The target was CzrA, a bacterial transcriptional repressor of the helix-turn-helix type. Its site for the binder spanned helices, loops and adjoining strands, and combined hydrophobic side chains with polar and charged ones. The binder was an 85-residue helical minibinder. All structures and effects described here were computed, so each verdict reflects a prediction and not an experiment.

Target sequence: MFRYFNVMNPKITNNKEPLELLGDDALVLASECLRVMGHPTRIRIVEVLLQGEFTVGEVARICRLPAHQTTGHLRLMKNAGLLNSKRSGRSVYYSISDPRLPGLINCIRTNCQCNKQNQEI

Starting binder sequence: DDEEEGSSRSEEMREFLAGLIDAARNNFLRALRNGASFEDARRRALRMFARLARNNGASEKRFEKAYRKLERELERAYRRFKAAQ

Computed backbone of the complex, before any changes:
């Protein structure tokens, strides 16, 4: 008596597709990224690194942070795969390595309105 | 106003802008070493400077002064880069 009904997509001609739920692997990956990004200082650091490559000292000055705290955040984000570092001359430069970060920051800037200054970042 | 000496905030903003100029010049030189054209490297460095300076609250007058200084420093850095070829 019981029957499984296999429902086709809704009739959509010019409508958006229904939102499908994320798979478990995608949930884990997103959760880890969000956990690391769940700190106002790390969000600011990513905003800065989207503009270029910087040493710890440069990030600290631009973000107005103590150098030792800045080092800790950069190492945490690098160990999580969000940042990369590269030696050039006598300096180590950090850069964005995770392709999700530009979109995440754009979403925050578009939807949170936490900083209304310069929209050109 | 912005050209007057007189407060520790004014001095802090000057130090911030000086450090940002140094960072922009370093990014410019790295772009050149990695094969970017002068025009591309210059455009990227100036854009980076403008975005970060304005986001940190530089007045228009201070911004323009620092921006012109950065332009001169990029020109100087480029001449030295060419001479080393």
């Amino acid at each position: 008596m019981f029957r499984y009904f296999n429902v086709m997509n809704p009739k959509i001609t010019n409508n958006k597709e229904p939102l499908e739920l994320l798979g478990d692997d995608a949930l884990v990956l997103a959760s880890e990224c969000l956990r690391v990004m769940g700190h106002p200082t790390r969000i600011r650091i990513v905003e800065v690194l989207l503009q270029g490559e910087f040493t710890v000292g440069e990030v600290a000055r631009i973000c107005r942070l103590p150098a030792h705290q800045t080092t800790g955040h950069l190492r945490l984000m690098k160990n999580a795969g969000l940042l990369n570092s590269k030696r050039s001359g006598r300096s180590v430069y950090y850069s964005i390595s995770d392709p999700r970060l530009p979109g995440l920051i754009n979403c925050i800037r578009t939807n949170c309105q936490c900083n209304k200054q310069n929209q050109e970042i | 106003d912005d050209e007057e000496e007189g407060s520790s905030r004014s001095e802090e903003m000057r130090e911030f802008l000086a450090g940002l100029i140094d960072a922009a010049r370093n990014n410019f030189l790295r772009a050149l070493r990695n094969g970017a054209s002068f025009e591309d490297a210059r455009r990227r460095a100036l854009r980076m400077f403008a975005r970060l300076a304005r986001n940190n609250g530089a007045s228009e007058k201070r911004f323009e002064k620092a921006y012109r200084k950065l332009e001169r420093e990029l020109e100087r850095a480029y001449r030295r880069f060419k001479a080393a070829q």

In the starting model, the binder's first helix placed F16 and L20 against target I62, and A23 against target F54 and E58. Binder N27 hydrogen-bonded to the backbone of target E53, whose side chain formed a salt bridge with binder R30. From the second helix, M48 and L52 rested on target Q51 and F54, L52 also reached target I62, and R51 hydrogen-bonded to target Q51. Each variant was made from, and compared with, the best design so far, termed the current lead.

The variant N27S/R44K was predicted to destabilize the complex. Serine, probably too short to span the gap, lost the hydrogen bond from binder position 27 to the backbone of target E53, although binder R30 gained one there. Binder position 44, in the second helix, made no lasting contact with either side chain.

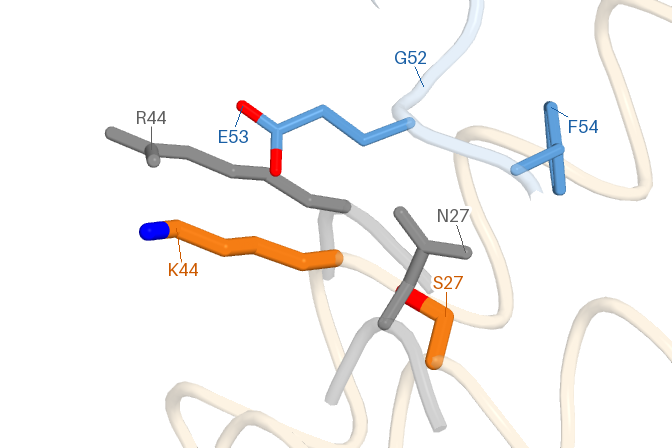
Binder N27S/R44K with target G52, E53 and F54, showing old side chains in gray, new ones in orange and target residues in blue. Here and below, any dashes link polar atoms that lie close in one sampled model; the discussion ignores those that don't recur across predictions.

N27L/N55I/Y78W was expected to reduce affinity. The leucine side chain cannot form the hydrogen bond made by N27, and it only grazed target Q51 and G52. Binder I55 remained peripheral, and W78, in the third helix, stayed clear of the target. The binder also shifted, with R30 trading its salt bridge to target E53 for a backbone hydrogen bond, so disturbed polar contacts may have been responsible.

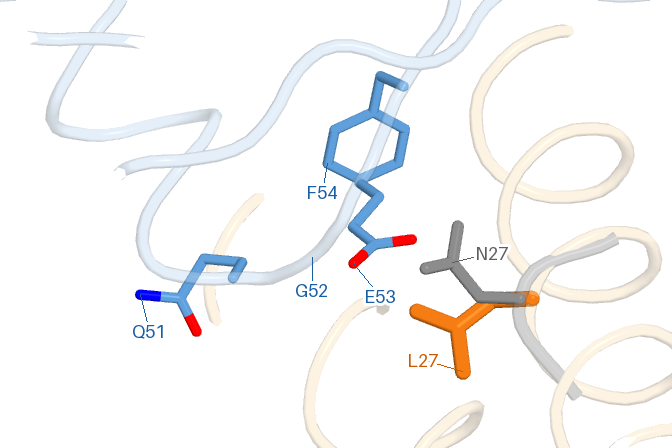
Binder N27L beside target Q51, G52, E53 and F54.

N26E/N27L/R54K was expected to be a far weaker binder, and no reliable binding mode emerged. Besides removing the N27 hydrogen bond, it put a negative charge at binder position 26, which had brushed target Y93. Repulsion from the acidic target residues E53 and E58 was one possible cause. Binder R54 had made no stable contact.

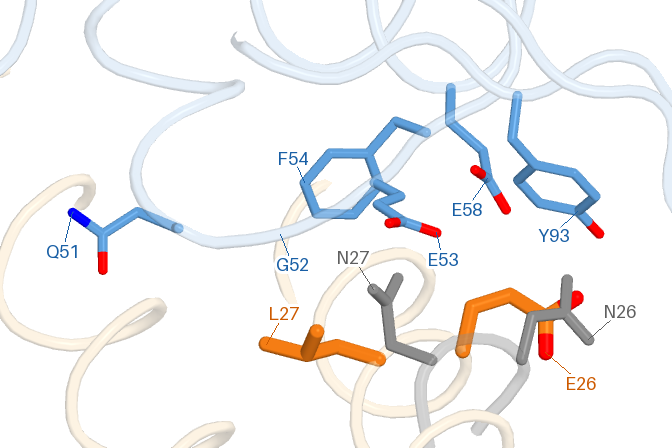
Binder N26E/N27L with target residues including E53, F54, E58 and Y93.

A large loss of affinity was predicted for L20F/R54K, which could not be placed on the target with confidence. Binder L20 had fitted against target I62, and an aromatic ring may have been too bulky for that space. This seemed a likelier cause than the conservative change at binder position 54, although the two were not separated.

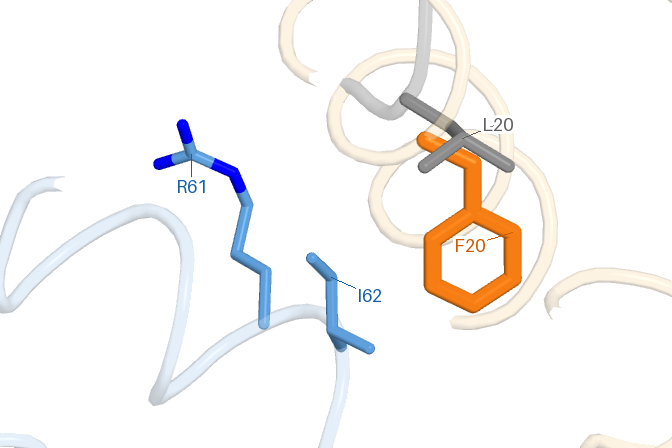
Binder L20F near target R61 and I62.

R30A/R54P/N55I left predicted affinity essentially unchanged. Alanine removed the salt bridge to target E53, binder I55 only skimmed target I62, and binder R51 lost its hydrogen bond to target Q51 while approaching the like-charged target R109. P54 made no steady contact, but proline usually strains a helix. The contacts did not explain why these changes were tolerated, and the variant was not retained.

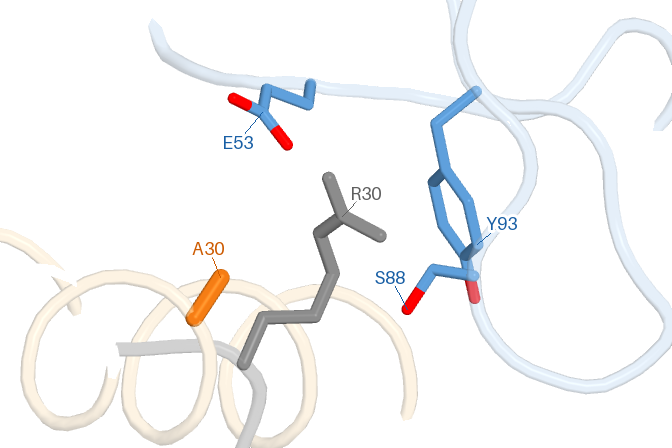
Binder R30A with target E53, S88 and Y93.

N27L/L52V/N55K was predicted to destabilize the complex severely, leaving its geometry uncertain. The shorter valine may have underfilled the space between target Q51, F54 and I62, while lysine brought a positive charge to a position near target R44. The N27 side chain, with its hydrogen bond, was also removed, so no single mutation could be blamed.

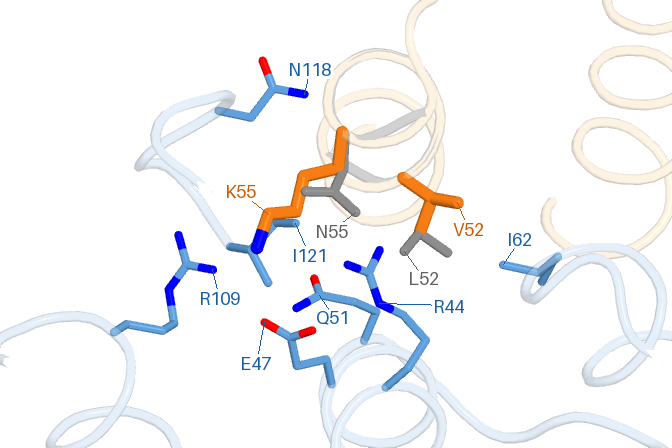
Binder L52V/N55K, overlaid on the earlier design's pose, with target residues including R44, Q51 and I62.

D22N/A23I/L52E was expected to reduce affinity sharply, and gave no dependable model of the complex. Binder D22 had lain outside the interface, and isoleucine enlarged the side chain facing target F54 and E58. Glutamate placed a charge where L52 had met hydrophobic target residues, which would plausibly carry a high desolvation cost.

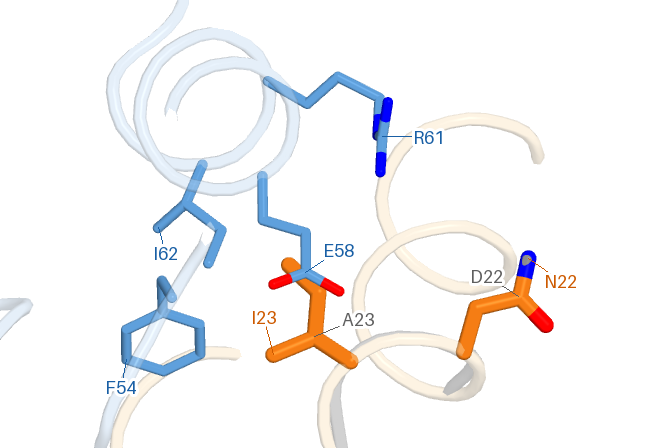
Binder D22N/A23I, overlaid on the earlier design's pose, with target F54, E58, R61 and I62.

Much weaker binding was also predicted for A23S/N26A/L52E, again without a settled orientation. Serine made the contact with target F54 more polar, and alanine trimmed a marginal contact with target Y93. The recurrence of L52E alongside different mutations suggested, without proving, that a charge was poorly suited to this binder position.

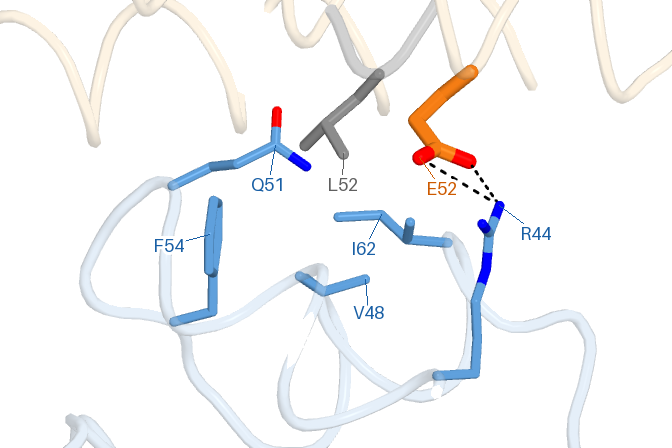
Binder L52E among target R44, V48, Q51, F54 and I62.

F16E/R54K was expected to bind about as well as the current lead, and was not carried forward. Binder position 16 exchanged hydrophobic contact with target I62 for a salt bridge to target R64, and R30 gained a hydrogen bond to the backbone of target E53. The gains apparently offset the loss. The result also made R54K a less likely cause of the earlier declines.

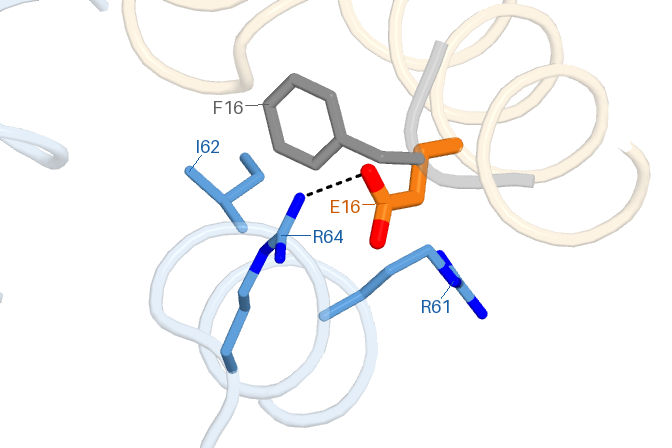
Binder F16E with target R61, I62 and R64.

M48L/N56Y was expected to be a weaker binder. In the second helix, L48 kept methionine's contact with target F54 but not with target Q51. Binder Y56 lay against target I62 and hydrogen-bonded to its backbone, where asparagine had made only glancing contact. The longer reach of methionine may have mattered more than these additions.

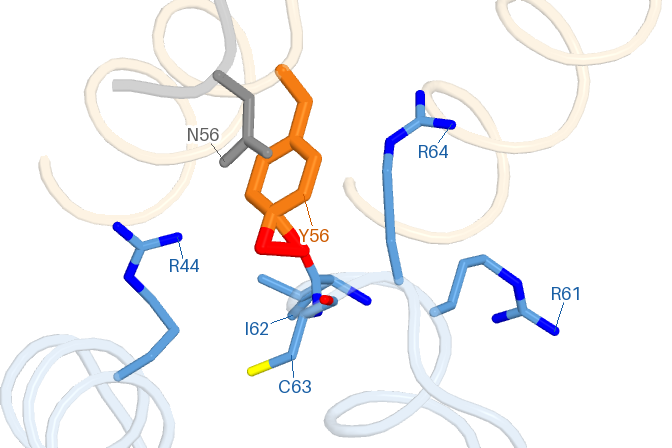
Binder N56Y with target R44, R61, I62, C63 and R64.

For N27I/R30A/N55R, the prediction was a greatly destabilized complex with no well-defined arrangement. Both binder side chains that had bonded to target E53 were gone, and the new arginine may have been repelled by target R44. Because R30A had been tolerated in another combination, it was unlikely to be the whole explanation.

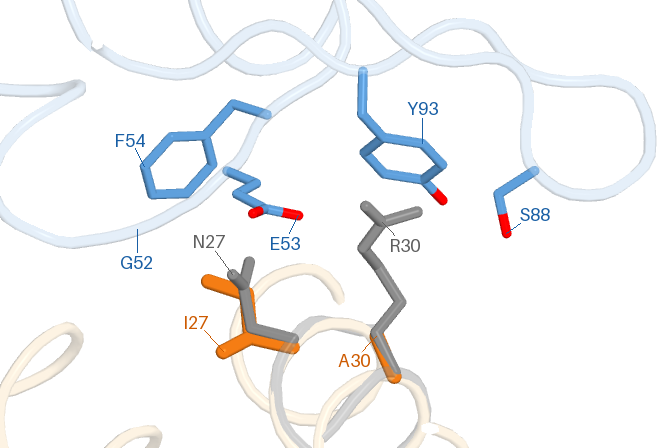
Binder N27I/R30A, overlaid on the earlier design's pose, with target G52, E53, F54, S88 and Y93.

R30K/L52Q was predicted to reduce affinity greatly, and its position on the target was unresolved. Lysine could in principle still pair with target E53, whereas glutamine put a polar amide where leucine had met target F54 and I62. A need for hydrophobic bulk at binder position 52 was the more plausible reading.

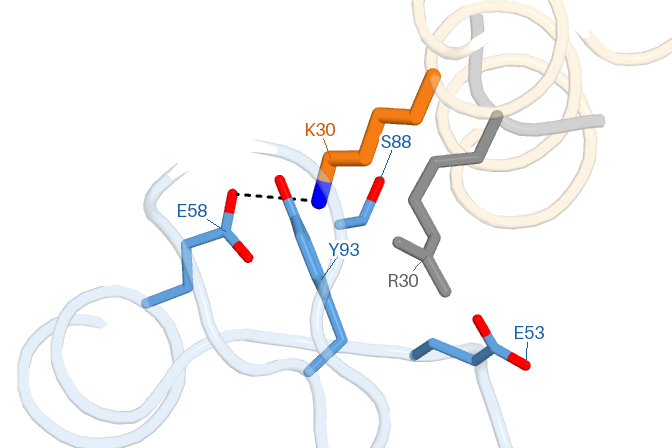
Binder R30K with target E53, E58, S88 and Y93.

E11R/A23I/R51N was predicted to stabilize the complex, and it replaced the starting design as the current lead. Isoleucine kept alanine's contacts with target F54 and E58 and extended to R61 and I62, apparently filling unused space. The compact binder N51 preserved the hydrogen bond to target Q51 and also nestled against it, while R11 made no stable contact. Binder F16 gained contact with target R64, and the N27 hydrogen bond was lost, showing it to be dispensable here. The presence of A23I in this variant further implicated L52E in their earlier pairing.

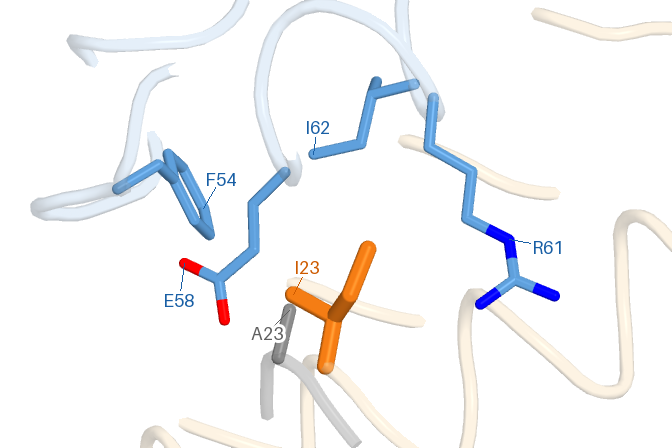
Binder A23I with target F54, E58, R61 and I62.

I23A/N51R was expected to be a far weaker binder than the current lead. Alanine no longer reached target R61 or I62, and arginine kept only the hydrogen bond to target Q51. Binder F16 lost target R64, although the N27 hydrogen bond returned. Since R11 remained, the preceding gain probably depended on binder position 23, position 51 or both.

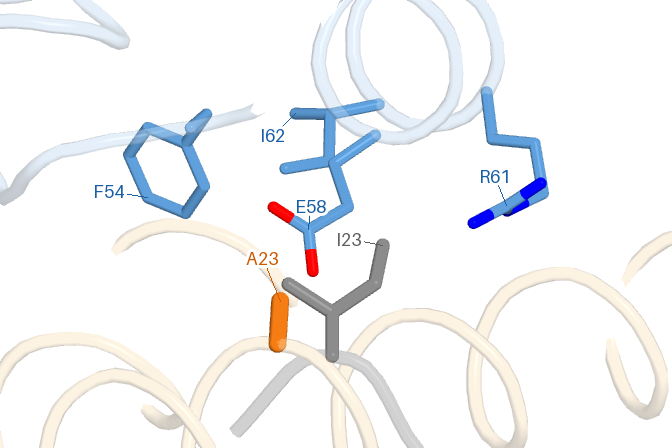
Binder I23A with target F54, E58, R61 and I62.

R11E/I23A/L52V was predicted to destabilize the complex strongly. Binder position 11 still lay outside the interface, but A23 retained only target E58, and V52 only target I62, where leucine had also met V48 and Q51. Binder F16 lost its contacts with target I62 and R64, and N51 its hydrogen bond. New contacts from binder N27 to target E53 and F54, and from N56 to target R64, apparently could not compensate for the thinner hydrophobic packing.

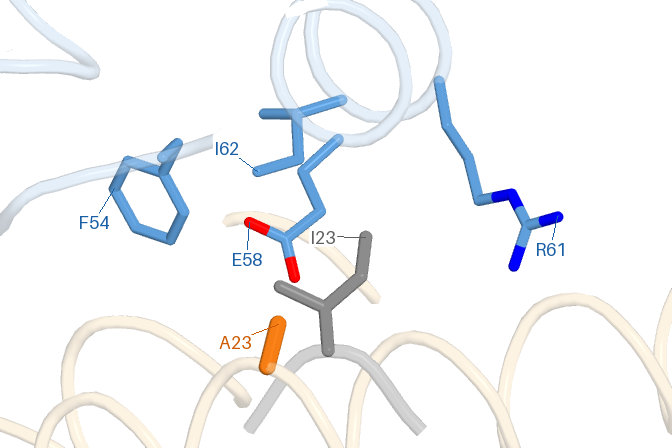
Binder I23A, from R11E/I23A/L52V, beside target F54, E58, R61 and I62.

M13Q/N55L was expected to enhance affinity and became the current lead. Binder L55 lay against target R44, probably along the aliphatic part of its side chain, where asparagine had made no persistent contact. In the first helix, Q13 gave up methionine's faint contact with target R64, which now formed a salt bridge with binder E12 instead of resting against F16. Either mutation could have contributed.

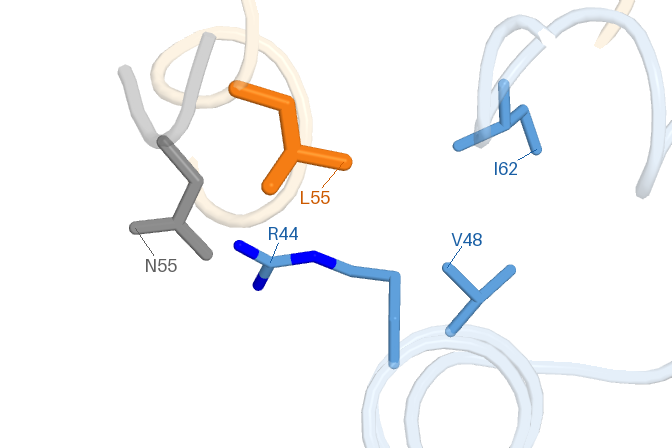
Binder N55L with target R44, V48 and I62.

The best design overall therefore carried E11R/M13Q/A23I/R51N/N55L. Its interface was modelled with confidence, and it was expected to be a far stronger binder than the starting design.

Final binder sequence: DDEEEGSSRSREQREFLAGLIDIARNNFLRALRNGASFEDARRRALRMFANLARLNGASEKRFEKAYRKLERELERAYRRFKAAQ

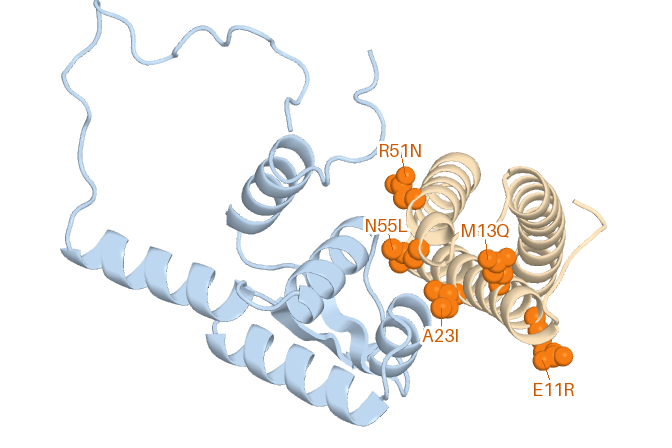
The final complex, with the target in pale blue, the binder in pale orange and side chains that differ from the start as orange spheres.

Taken together, the predictions favored a binder that covered target V48, F54 and I62 with well-fitted hydrophobic side chains: leucine at binder positions 20 and 52, isoleucine at 23 and methionine at 48. Around this core, they favored asparagine at 51 to hydrogen-bond with target Q51 and leucine at 55 to meet target R44, although these, like I23, were tested only in combination. Complementary charges lined the edge, with binder E12 facing target R64 and R30 facing target E53. That edge was more permissive, since variants with glutamate at 16 or alanine at 30 could be neutral. The predictions disfavored variants with a smaller, polar or charged residue at binder position 52, an aromatic ring at 20, a small residue at 23 or a positive charge at 55. Every variant that replaced binder N27 also fared worse, so asparagine remained the safer choice there, even though the best design lacked its hydrogen bond.